Nanobody replacements at a thioredoxin surface

A loop methionine, with charged side chains nearby, marks this site on thioredoxin from Flavobacteriales.

Target sequence: METNKKNQLQILDFWAPKCRACENLGLFLDQLREKYGDAFELIKINAREYEEERLKFRVMNVPTLIFLKDGDLVFRNVGFDNDIKQVIENEIMNHLPR

Starting nanobody: QVQLQESGGGLVQAGGSLRLSCAASGYTVGISFMGWYRQAPGKEREFVAAITKSGRTDYADSVKGRFTISRDNAKNTVYLQMNSLKPEDTAVYYCAAENLDDGETGYWGQGTQVTVSS

Predicted starting complex, target first:
Amino acid sequence: METNKKNQLQILDFWAPKCRACENLGLFLDQLREKYGDAFELIKINAREYEEERLKFRVMNVPTLIFLKDGDLVFRNVGFDNDIKQVIENEIMNHLPR
Amino acid sequence: QVQLQESGGGLVQAGGSLRLSCAASGYTVGISFMGWYRQAPGKEREFVAAITKSGRTDYADSVKGRFTISRDNAKNTVYLQMNSLKPEDTAVYYCAAENLDDGETGYWGQGTQVTVSS
Repeated sequence: METNKKNQLQILDFWAPKCRACENLGLFLDQLREKYGDAFELIKINAREYEEERLKFRVMNVPTLIFLKDGDLVFRNVGFDNDIKQVIENEIMNHLPR
Repeated sequence: QVQLQESGGGLVQAGGSLRLSCAASGYTVGISFMGWYRQAPGKEREFVAAITKSGRTDYADSVKGRFTISRDNAKNTVYLQMNSLKPEDTAVYYCAAENLDDGETGYWGQGTQVTVSS
């Protein structure tokens, strides 16, 4: 399936089993998806199964969050806690269509 | 727990070569991805090279063609061969390894200084 829309925000969520912070980030991203609808594409990537994607985005640990705008990396965050939630949401808002 | 120990840094003249080593010890069974980062004074830590257990590699554009990463899986050791060194390569070089089994941040060595004089 091809979805190469111009100005599309794609959010890559690198996660792994037995990772509590990954579960918490995933739940937070699901809430943001409900809030912002189709403003971004959310792609959850099991880091244990996708070594090539981990190498491409230089992912050393989970969770790692990558924002791509038209294929270009515009934001990167490693780890997840309550302190970073607003930063993530602000970054999404910065890339919303008008 | 995994410990990473770098070695092989030092002072070298421009155009010269160095080989860095990084040995992993402890519970290394789950490590599939190891690499090198570097940090010059006043700058952010930057990616240099990475290698997977299967032997796939990636390099920063600034080092392609000059640096080669390799790996000995039996010894849990990764190597960085640095040729045609430039003063811009001066930095503390850190070995890094993934940690995906418990949700912790990745593993890092203490760093080894590489200084390239003109």

All structures and outcomes here are predicted by a model, and none has been checked by experiment. Each variant is made from the best design so far and compared with it. Residues belong to the binder unless assigned to the target.

What do N99V and D101F in CDR3 do?

Prediction: The variant is strongly disfavored by the calculation. Asn99 made a backbone hydrogen bond with target Met60, and Asp101 a salt bridge with target Arg48. With both made hydrophobic, no reliable binding arrangement emerges, and neither can be blamed alone.

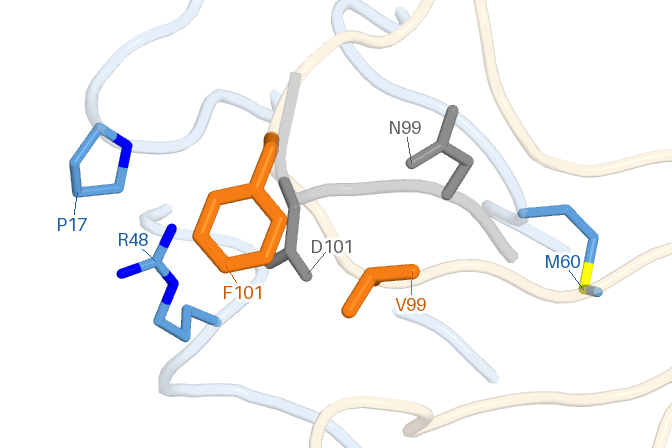
N99V and D101F near target Pro17, Arg48 and Met60, with old side chains gray, new ones orange and target residues blue. These views use one predicted model apiece and draw its polar contacts as dashes; only those that persist from model to model count as bonds in the text.

How do L100F, D101E and E104S in CDR3 fare?

Prediction: Computed affinity rises, and all three are kept. Phe100 retains leucine's contacts with target Ala47, Arg48, Asn61 and Val62 and also reaches Arg54 and Met60. Ser104 gains a backbone hydrogen bond to target Asn61. These additions may outweigh the salt bridge lost at position 101.

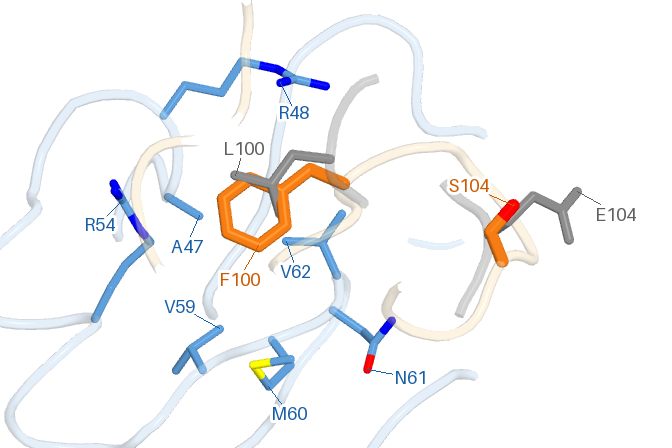
L100F and E104S beside target Arg48, Arg54, Met60 and Asn61.

What follows from F33W, S54Y and T105S, one in each CDR?

Prediction: Modelled affinity falls sharply. Phe33 lay against target Leu55 and Arg58 through Met60, while Ser54 and Thr105 hydrogen-bonded to target Glu51 and Asn61, respectively. The binder can no longer be placed reliably, perhaps because the added rings crowd the interface.

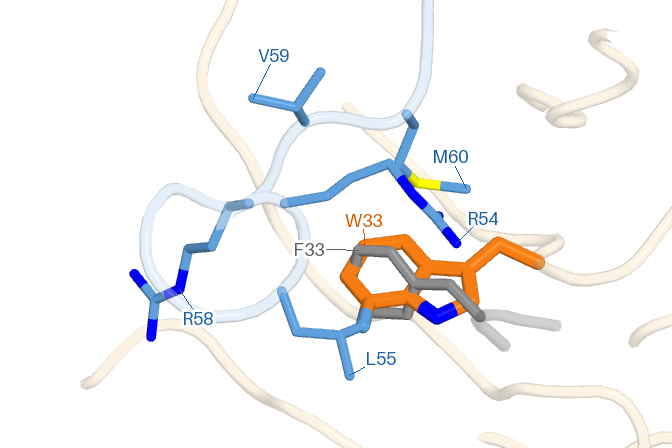
F33W near target Leu55, Arg58, Val59 and Met60.

What about G35F in CDR1 with E98D in CDR3?

Prediction: This pair is predicted to bind better and is carried forward. Gly35 had no lasting contact, whereas Phe35 rests on target Met60, a natural partner for an aromatic ring. Asp98 keeps the salt bridge to target Arg54, and Phe33 shifts toward target Glu51 and Arg54.

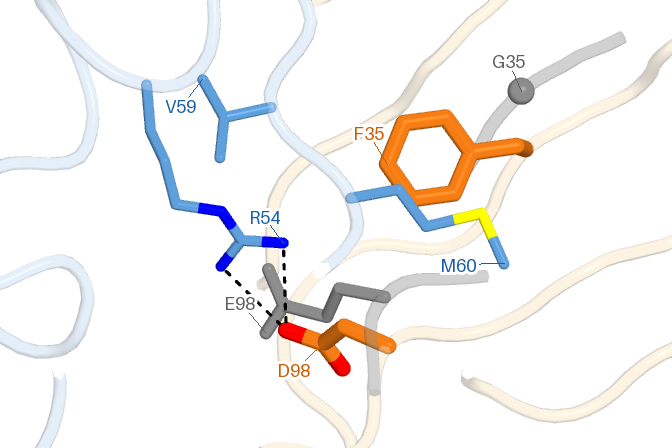
G35F and E98D with target Arg54, Val59 and Met60.

How does the complex respond to T52R in CDR2 and F100Y?

Prediction: The calculation strongly disfavors them. Thr52 hydrogen-bonded to target Glu51, and Phe100 covered a patch including target Ala16, Ala47 and Val62. A long arginine or an added hydroxyl may fit poorly, but there is no dependable structure to tell.

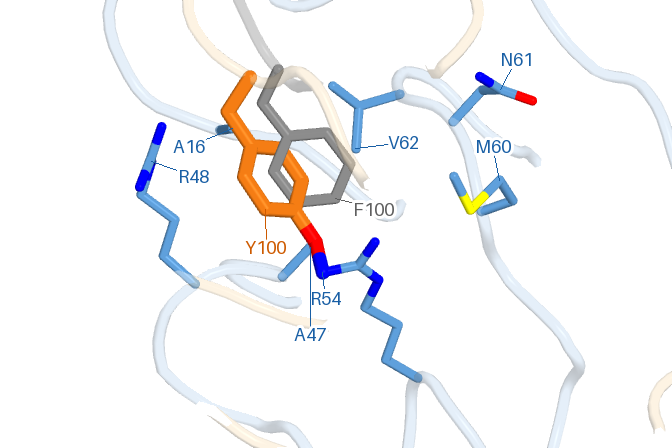
F100Y among target Ala16, Ala47, Arg48 and Val62.

What if F33Y accompanies the reversions F100L and E101D?

Prediction: The variant is expected to bind worse. Tyr33 gains a hydrogen bond to the backbone of target Glu51, and Asp101 regains its salt bridge. However, Tyr33 leaves target Leu55, and Leu100 misses target Ala16 and Asn61, suggesting that the lost packing matters more.

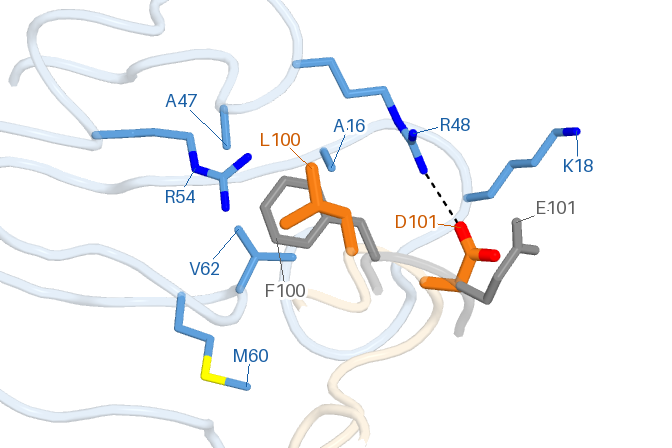
F100L and E101D near target Ala47, Arg48 and Val62.

What is the effect of A97D and T105A in CDR3?

Prediction: They are predicted to destabilize the complex. Ala105 loses threonine's backbone hydrogen bond to target Asn61. Asp97, like alanine, only grazes target Met60, so its charge may go uncompensated.

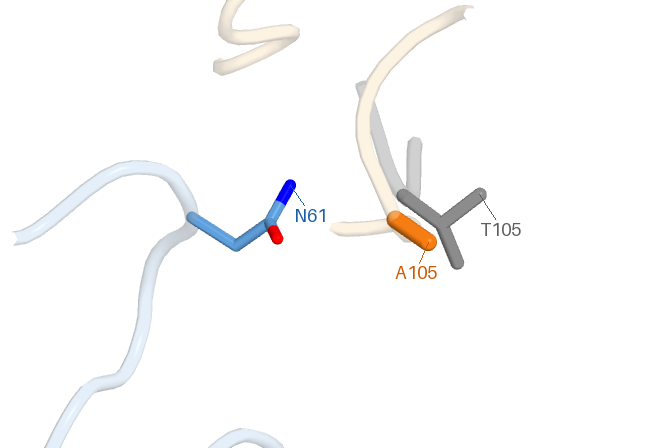
T105A beside target Asn61.

How does G106Y in CDR3 do alone?

Prediction: Computed affinity falls. Tyrosine presses against target Met60 and Asn61, which glycine only brushed. But Phe100 loses target Asn61, and Asp102 its hydrogen bond to the backbone of target Arg20, so the bulk may disturb the loop.

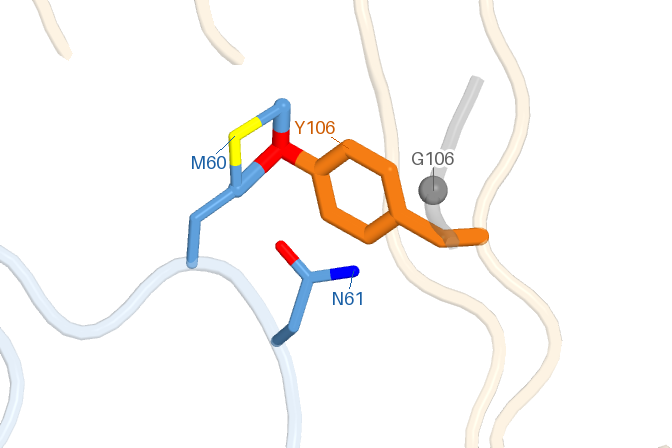
G106Y with target Met60 and Asn61.

What happens with A96M, A97W and F100E in CDR3?

Prediction: The combination is disfavored by the calculation. Position 96 still touches target Met60, Trp97 finds no stable partner, and the binder shifts. Glu100 retains only target Arg48, suggesting that a carboxylate substitutes poorly for the ring.

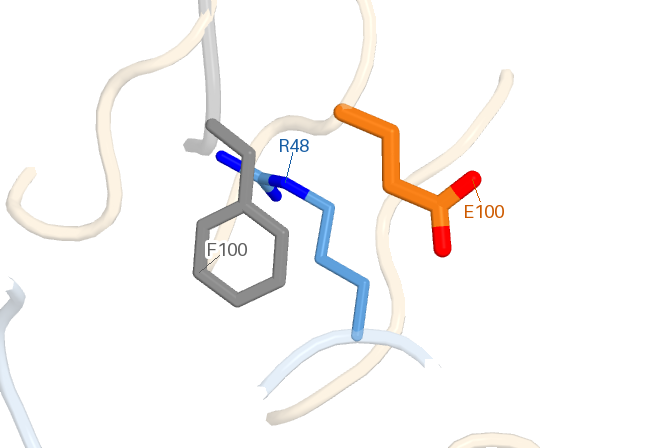
F100E near target Arg48, with the old binder overlaid on the new pose.

What comes of reverting with F35G and F100L?

Prediction: Modelled affinity falls. Gly35 scarcely reaches target Met60, which also loses Ala96 and Trp108 as partners. Leu100 keeps only target Ala47 and Arg48. Both positions give up packing, so their effects cannot be separated.

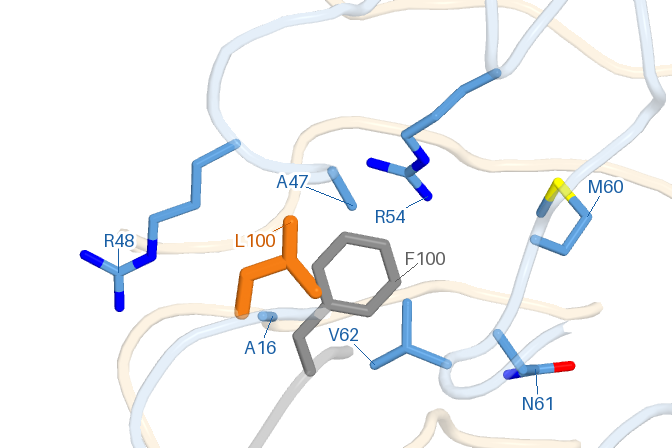
F100L beside target Ala47, Arg48, Met60 and Val62.

Where do E101Y and T105D in CDR3 lead?

Prediction: This variant is predicted to bind worse. Position 101 still lacks a lasting contact, and Asp105 keeps the backbone bond to target Asn61, so neither explains the result directly. Elsewhere, Phe100 loses target Asn61 and Asp102 its bond to target Arg20.

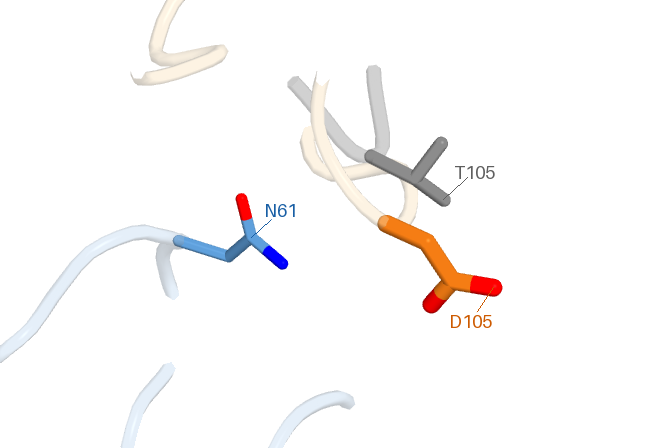
T105D next to target Asn61.

How does F100Y fare when paired with A97P?

Prediction: Expected affinity falls steeply. Ala97 hardly touched target Met60, while Phe100 packed broadly, and no trustworthy complex replaces theirs. Proline may distort CDR3, though both variants carrying Tyr100 share this outcome.

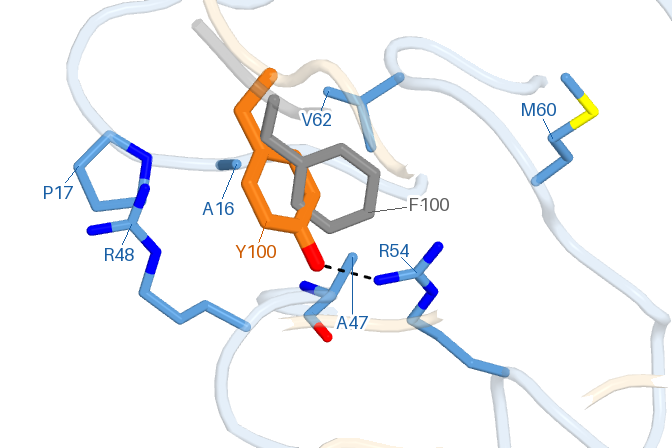
F100Y near target Ala16, Pro17, Ala47 and Arg48.

What do A96L and F100M bring?

Prediction: They are predicted to destabilize the complex greatly. Leu96 touches target Met60 as alanine did, but Met100 gives up target Ala16, Arg54 and Asn61. A flexible chain may cover this patch less well than a flat ring.

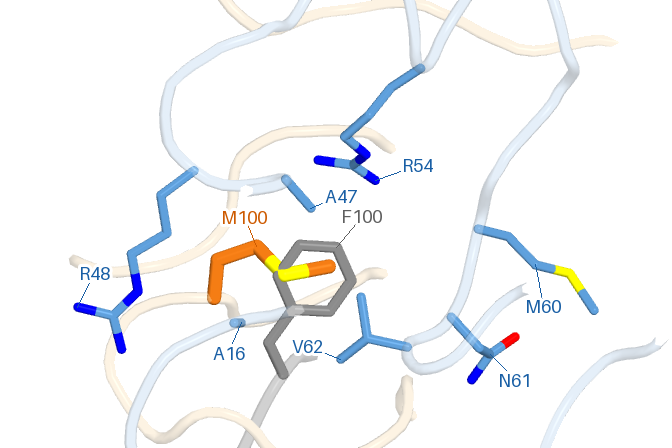
F100M among target Ala16, Ala47, Arg48 and Val62.

What does F33D in CDR1 do by itself?

Prediction: The binder is predicted to bind far worse. Phe33 lay against target Glu51, Arg54 and Leu55, and aspartate yields no credible placement. Its short side chain probably sacrifices packing while bringing negative charge near target Glu51.

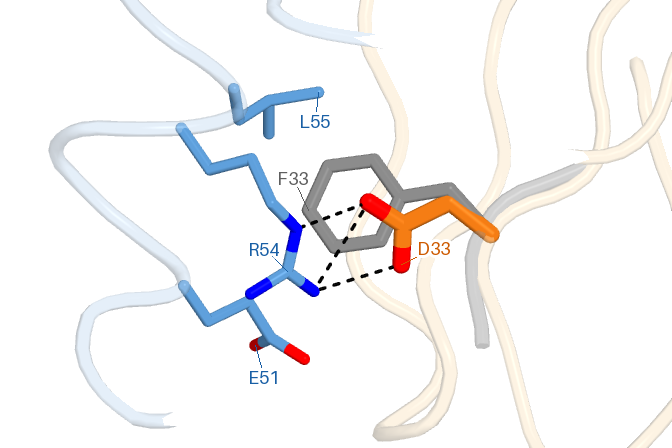
F33D with target Glu51, Arg54 and Leu55.

And the reversion D98E in CDR3?

Prediction: Computed affinity rises, and Glu98 is kept. It preserves the salt bridge to target Arg54 and adds packing there, plausibly through its longer reach. The design now differs from the second variant only by G35F, which credits the earlier gain to Phe35.

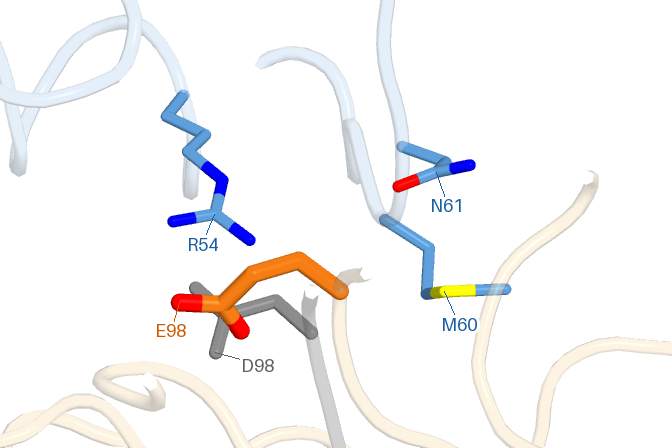
D98E near target Arg54, Met60 and Asn61.

How do G30N in CDR1, E98M and F100G act together?

Prediction: They are heavily disfavored by the calculation. Met98 touches target Arg54 but cannot form a salt bridge. Gly100 surrenders nearly all the ring's packing, and Asn30 loses glycine's faint contact with target Arg48.

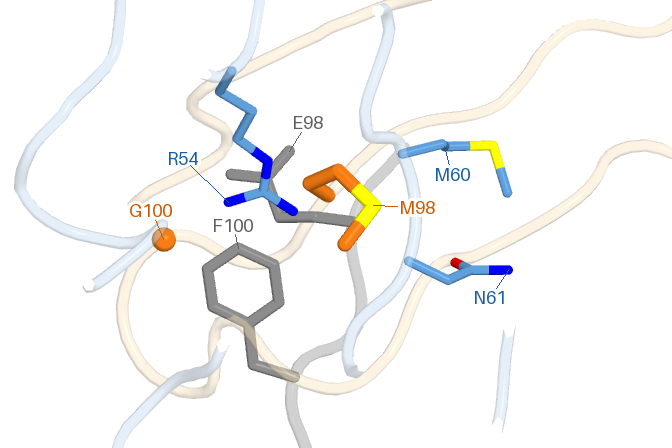
F100G and E98M near target Arg54, Met60 and Asn61, with the old binder overlaid on the new pose.

What results from F33Q with R56M in CDR2?

Prediction: The pair is predicted to stabilize the complex and is kept. Gln33 still lies against target Arg54 and Leu55, and its neutral amide suits a new hydrogen bond to that arginine's backbone. Arg56 touched target Leu55, whereas Met56 lies along target Glu51 and Glu52. Either replacement could supply the gain.

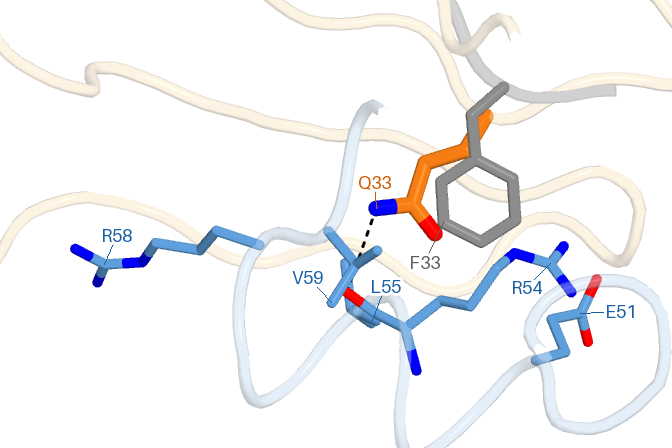
F33Q beside target Glu51, Arg54, Leu55 and Arg58.

This last variant is the best overall. It carries F33Q, G35F, R56M, L100F, D101E and E104S, and is predicted to bind far better than the start, with a confidently modelled interface.

Final nanobody: QVQLQESGGGLVQAGGSLRLSCAASGYTVGISQMFWYRQAPGKEREFVAAITKSGMTDYADSVKGRFTISRDNAKNTVYLQMNSLKPEDTAVYYCAAENFEDGSTGYWGQGTQVTVSS

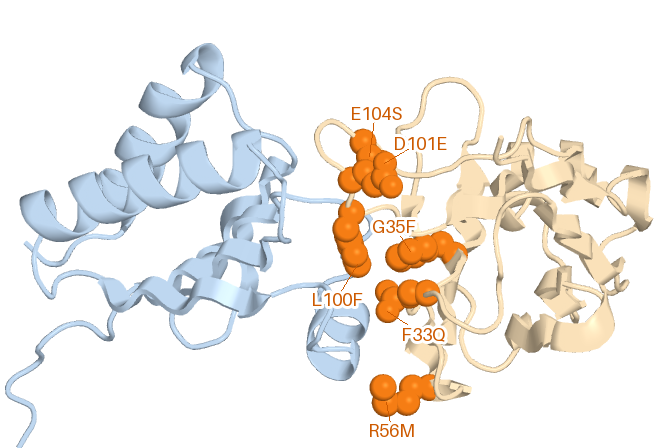
The final complex, with the target pale blue, the binder pale orange and side chains that differ from the start as orange spheres.

The predictions favor a binder that surrounds target Met60 with nonpolar surface, using Phe35 alongside Tyr37, Ala96 and Trp108, while Asn99 pairs with its backbone. They favor phenylalanine at 100 against target Ala47, Arg48 and Val62: every variant replacing it is disfavored, although each has other replacements too. Acidic side chains suit the target's arginines, with Glu98 preferred over aspartate for target Arg54, and Asp58 meeting target Arg58. Along the target's helix, the favored design has small hydroxyl side chains at 52 and 54 for target Glu51, plus neutral Gln33 and Met56.

The calculations argue against aspartate at 33 and tyrosine at 106 and, less conclusively, against altering positions 96, 97 and 105. An added contact is not enough to raise predicted affinity if it costs packing and backbone hydrogen bonds elsewhere.